The target is a DUF2007 domain-containing protein from a candidate division NC10 bacterium, possibly just one domain of it: MGFRDAYVTYDELHAERIRQVLEGAGIPCRLRSMRVAGYVGLNFGPLGEIRVLVPPPYAAKARRLIAQAMADGVLWRCGAPVEAG

The starting binder is an antibody Fv: VH: DVQLQESGPSLVKPSQTLSLTCSVTGDSVETDAWSWIRKFPGNRLEYMGFVMYDDEAKYNPSLKSRISITRDTSKNQYYLDLNSVTTEDTATYYCANRPGFYWGQGTLVTVSA VL: DIVLTQSPATLSVTPGNSVSLSCRASQSVSINLHWYQQKSHESPRLLIKYANVLESGIPSRFSGSGSGTDFTLSINSVETEDFGMYFCQQNLGYQTTFGGGTKLEIK

Residues are numbered sequentially along each chain, with binder residues labelled VH or VL. Every structure and binding outcome described here is computed, not measured.

The site centres on a target helix running through Arg17, Gln20 and Val21 to Gly24 and Ala25, and on the loop that follows it. VL lies along this helix and reaches target Asp72 and Val74. VH covers the helix end, the loop and a neighbouring target patch that includes Pro55, Tyr58 and Lys61.

## Variant 1

VL Tyr50Gln replaces a CDR-L2 ring that rests against target Val21 and Val74. Compared with the starting design, the change is predicted to be severely damaging. No reliable binding pose emerges. A flexible, polar amide is probably a poor cover for two hydrophobic valines.

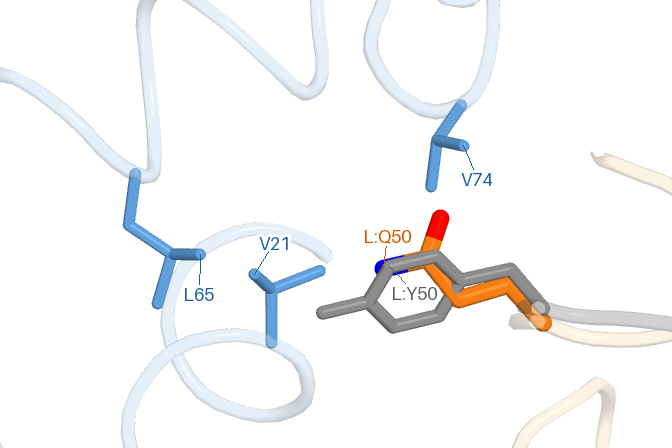
VL Tyr50Gln is overlaid on the earlier pose, with the old side chain gray, the new one orange, and target Val21, Leu65 and Val74 blue. Here and below, any dashes link polar atoms that lie close in one sampled model; the text goes by what most predictions agree on, which may be fewer bonds.

## Variant 2

In CDR-H2, VH Tyr53 touches target Pro28, Pro55 and Tyr58, and its backbone hydrogen-bonds to Tyr58. VH Tyr53Trp is expected to hurt. The new contacts are uncertain, but the larger indole may fit badly among these rigid rings.

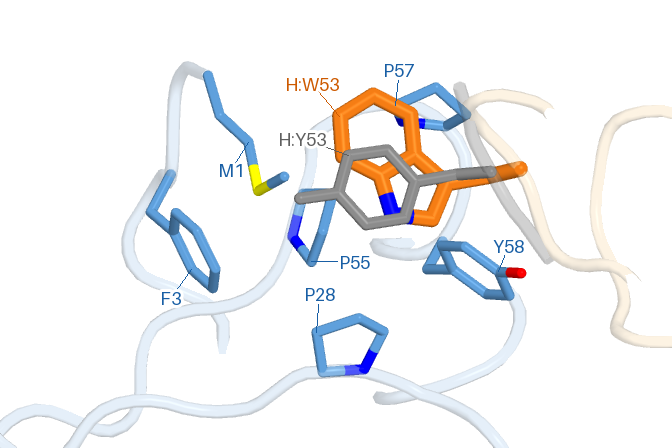
VH Tyr53Trp is shown with target Pro28, Pro55 and Tyr58.

## Variant 3

VH Asp32Glu, Phe50Tyr and Tyr53Phe come together. They alter, respectively, the salt-bridge partner of target Lys61, a ring against target Gly26 and the ring beside target Pro28 and Tyr58. Conservative as each looks, the set is expected to hurt greatly. The complex cannot be placed with confidence, and no single change can be blamed.

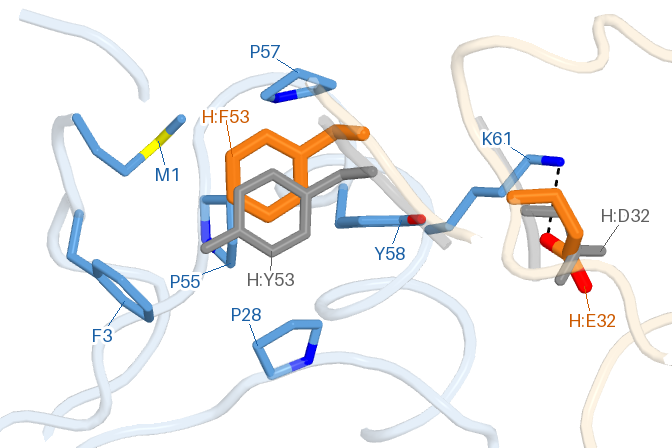
VH Tyr53Phe and Asp32Glu appear with target Pro28, Tyr58 and Lys61.

## Variant 4

This variant combines VH Thr31Gly, VH Arg98Pro and VL Tyr50Thr. The original threonine only grazes the target, the arginine contacts target Ala25 and hydrogen-bonds to the Gly24 backbone, and the tyrosine covers the target's valine pair. The combination is predicted to be highly damaging, and its pose is unresolved. Loss of the ring could contribute, as could altered loop shapes from glycine and proline.

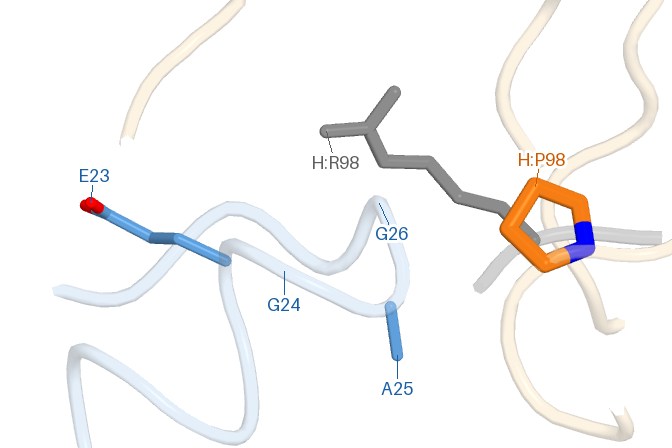
VH Arg98Pro is overlaid on the earlier pose beside target Glu23 to Gly26.

## Variant 5

VL Lys49Ala shortens a framework residue that forms a salt bridge with target Asp72. This change alone is expected to hurt badly. No dependable pose remains, but alanine cannot pair with a carboxylate, which suggests that the salt bridge matters.

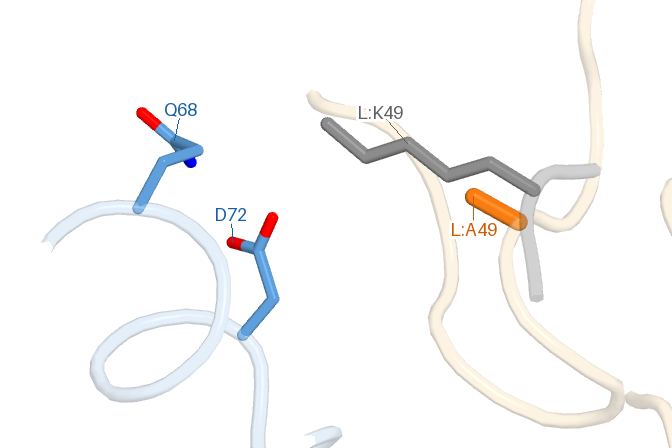
VL Lys49Ala is shown near target Gln68 and Asp72.

## Variant 6

VH Asp32, in CDR-H1, pairs with target Lys61 and hydrogen-bonds through its backbone to target Tyr58. VH Asp32Trp is predicted to be very damaging. Where the indole would sit is unclear; lost charge and added bulk are both plausible causes.

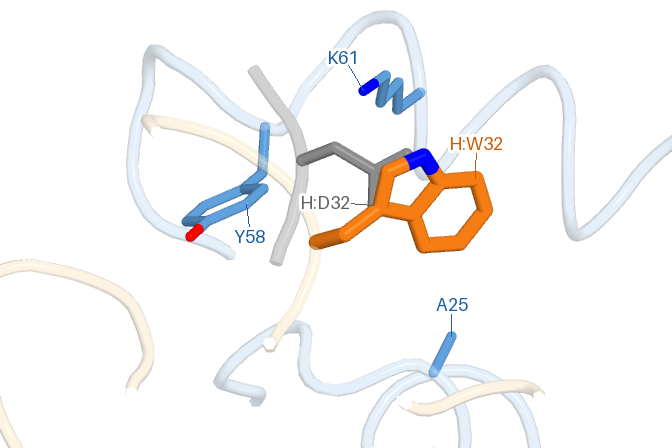
VH Asp32Trp appears with target Ala25, Tyr58 and Lys61.

## Variant 7

VH Glu30Tyr accompanies VL Tyr50Pro and VL Tyr94Gln. The glutamate only brushes target Pro57 and Tyr58, while VL Tyr50 covers the valine pair and VL Tyr94 leans on target Glu23. Together the changes are expected to hurt severely, leaving no trustworthy pose. Removing two contacting rings is a likely cause.

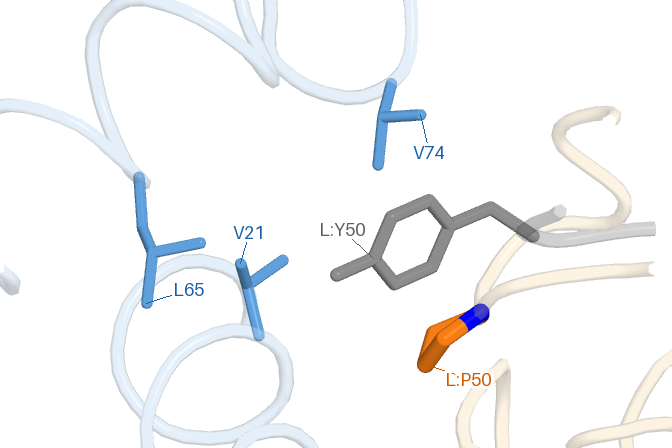
VL Tyr50Pro is shown with target Val21, Leu65 and Val74.

## Variant 8

VL Tyr94Asn changes only the CDR-L3 ring against target Glu23. It is predicted to be damaging. The resulting contacts are unresolved, though asparagine may be too small to cover the same surface.

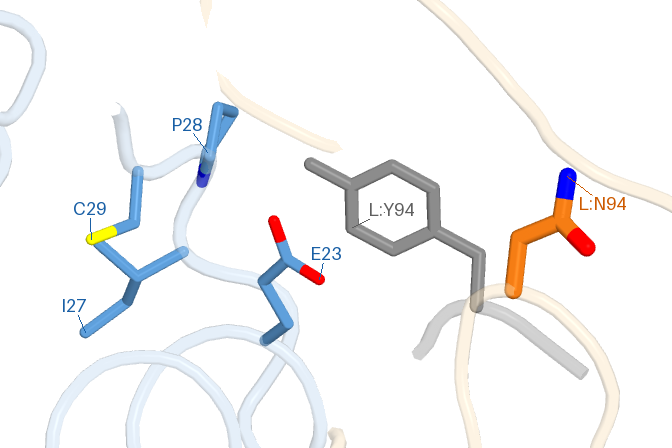
VL Tyr94Asn appears beside target Glu23, Ile27, Pro28 and Cys29.

## Variant 9

VH Arg98Ser and Pro99Arg rework CDR-H3 where it meets target Gly24 and Ala25, while VL Tyr50Val replaces the ring over the valine pair. The set is expected to hurt greatly, so the starting design remains the best design so far. No convincing pose emerges. Valine may offer too little surface despite being hydrophobic, but the CDR-H3 changes could equally be responsible.

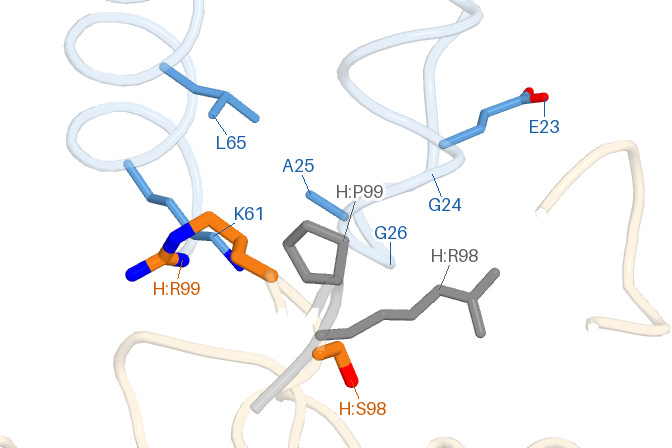
VH Arg98Ser and Pro99Arg are overlaid on the earlier pose near target Gly24, Ala25 and Lys61.

## Variant 10

VH Arg98Met replaces the arginine that lies against target Gly24 and Ala25 and hydrogen-bonds to the Gly24 backbone. The change is predicted to be advantageous, and this variant becomes the best design so far.

Methionine gives up that bond, settles against target Ala25 and Gly26, and hydrogen-bonds through its own backbone to target Lys61. Elsewhere, VL Asn32 and VL Asn91 gain hydrogen bonds to the backbones of target Gln20 and Gly24, respectively, and VH Tyr53 reaches target Pro57. A slim, uncharged side chain may let the helix end seat better between VH and VL.

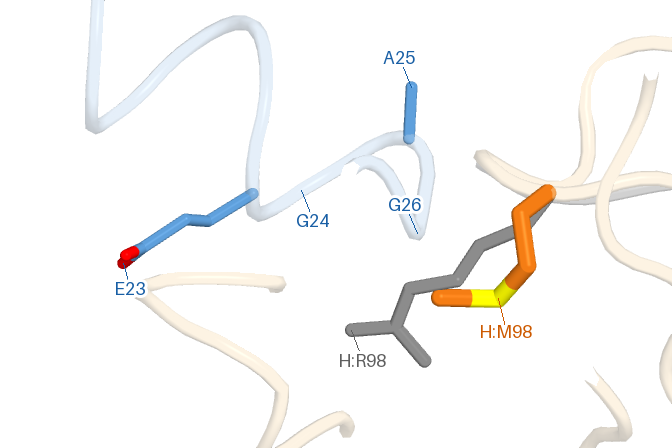
VH Arg98Met is shown with target Glu23 to Gly26.

## Variant 11

With VH Met98 carried forward, VL Asn91Asp alters the residue that touches target Gly24 and now bonds to its backbone. The change is expected to hurt badly. Aspartate keeps the contact but loses the hydrogen bond. The likely reason is that an amide can donate to a backbone carbonyl, whereas a similarly sized carboxylate cannot and is repelled by it.

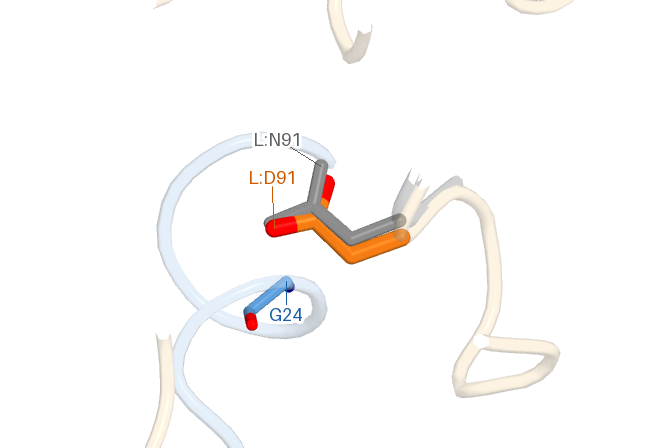
VL Asn91Asp appears beside target Gly24.

## Variant 12

VH Thr31Trp puts a large ring where threonine skims target Pro57, Tyr58 and Lys61. Relative to the best design so far, it is predicted to be damaging. Tryptophan gains contact with target Pro57, but two backbone hydrogen bonds disappear: VH Asp32 to target Tyr58, and VH Met98 to target Lys61. Making room for the ring probably displaces its neighbours.

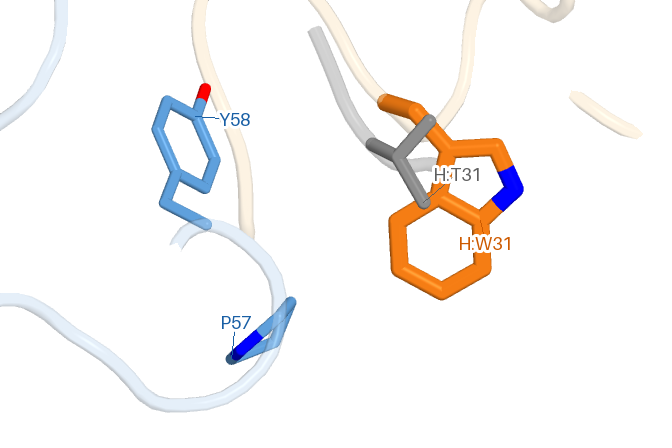
VH Thr31Trp is shown with target Pro57 and Tyr58.

## Variant 13

VH Met52Phe, Tyr53Val and Asp54Tyr change three consecutive CDR-H2 residues. The methionine touches target Pro28, the tyrosine now meets target Met1, Pro28, Pro55, Pro57 and Tyr58, and the aspartate has no lasting contact. The set is expected to help, and all three changes join VH Met98 in the best design so far.

VH Phe52 reaches target Tyr58 as well as Pro28. VH Val53 keeps its predecessor's partners and its backbone hydrogen bond, while VH Tyr54 adds contact with target Met1 and Pro57. The loop seems to cover this largely nonpolar patch more fully, and aromatic faces generally suit proline rings. The benefit cannot be assigned to any one change.

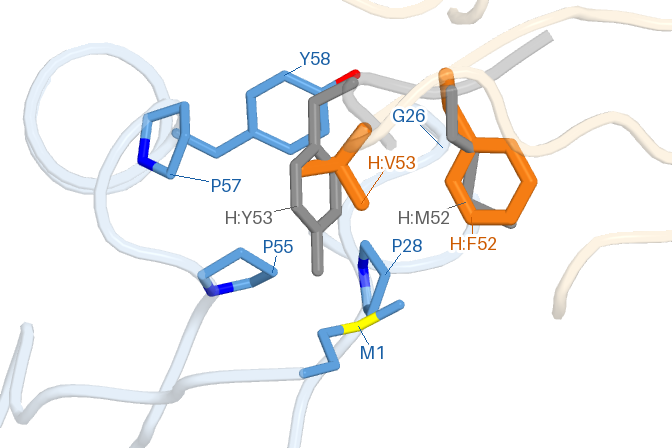
VH Tyr53Val and Met52Phe appear with target Met1, Pro28, Pro55, Pro57 and Tyr58.

## Variant 14

VH Glu30Ala and VL Leu92Asp accompany the reversion VH Met98Arg. The glutamate grazes target Pro57 and Tyr58, the leucine rests on target Gln20, and the methionine covers target Ala25 and Gly26. The combination is predicted to be strongly damaging.

VH Ala30 stays peripheral, VL Asp92 makes no stable contact, and VH Arg98 retains only Ala25. Elsewhere, VH Phe52 loses target Tyr58, VH Val53 loses target Pro57, and VL Asn91 loses its hydrogen bond to target Gly24. This partly reverses the gains of variant 10, which points to arginine, although losing the leucine may also matter.

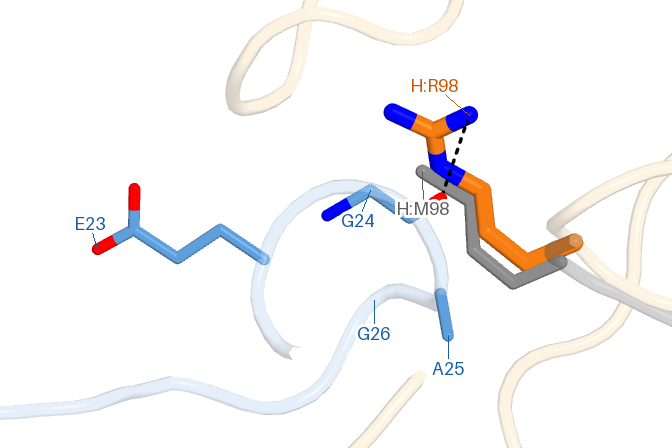
VH Met98Arg is shown beside target Glu23 to Gly26.

## Variant 15

VH Asp27Glu lengthens a CDR-H1 side chain with no persistent target contact. It is predicted to be tolerated, with no clear gain, and is not carried forward. Glutamate also makes no lasting contact, so keeping the charge outside the interface probably alters little.

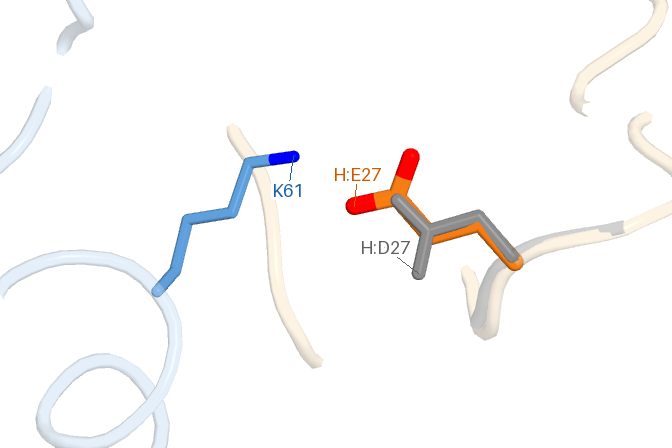
VH Asp27Glu appears with target Lys61.

## Variant 16

VL Lys49Tyr replaces the salt-bridge partner of target Asp72 with an aromatic residue. Against the best design so far, it is expected to hurt greatly. Tyrosine both touches Asp72 and hydrogen-bonds to it, but it is neutral. Taken with the alanine variant, this suggests that the position needs a positive charge.

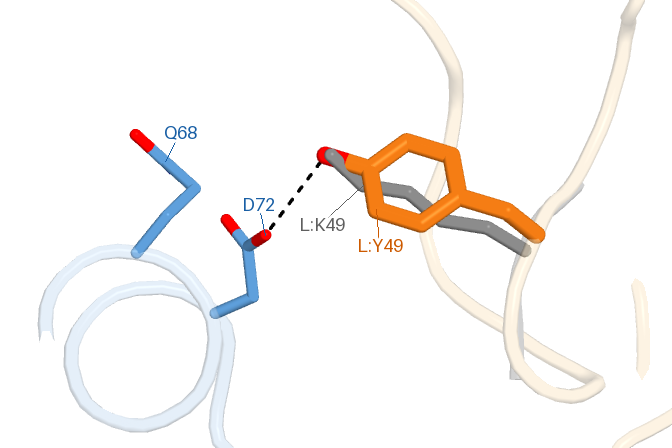
VL Lys49Tyr is shown with target Gln68 and Asp72.

## What the target favors

The best design overall is variant 13, carrying VH Met52Phe, Tyr53Val, Asp54Tyr and Arg98Met: VH: DVQLQESGPSLVKPSQTLSLTCSVTGDSVETDAWSWIRKFPGNRLEYMGFVFVYDEAKYNPSLKSRISITRDTSKNQYYLDLNSVTTEDTATYYCANMPGFYWGQGTLVTVSA VL: DIVLTQSPATLSVTPGNSVSLSCRASQSVSINLHWYQQKSHESPRLLIKYANVLESGIPSRFSGSGSGTDFTLSINSVETEDFGMYFCQQNLGYQTTFGGGTKLEIK

It is predicted to be far better than the starting design, and its interface is modelled with moderate confidence.

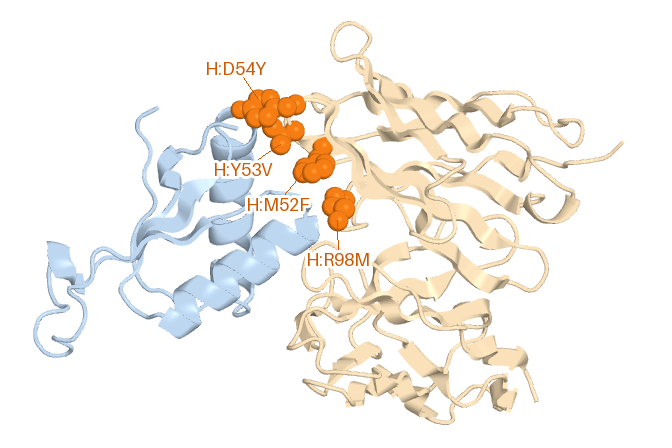
The whole final complex shows the target in pale blue and the binder in pale orange, with side chains that differ from the start as orange spheres.

At the end of the target helix, the predictions favor uncharged methionine over arginine at VH 98, with a hydrogen-bond donor, VL Asn91, facing the target Gly24 backbone. Over the target's proline-rich patch they favor VH Phe52, Val53 and Tyr54 as a group. They also favor keeping the rings of VL Tyr50, against target Val21 and Val74, and VL Tyr94, against target Glu23.

Two charge pairs appear worth preserving: VL Lys49 with target Asp72 and, on less direct evidence, VH Asp32 with target Lys61. The predictions argue against a neutral residue at VL 49, a carboxylate at VL 91, amides in place of the two VL tyrosines, and tryptophan at VH 31, 32 or 53. Added contact seems most useful here when it leaves the salt bridges and the surrounding hydrogen bonds largely intact.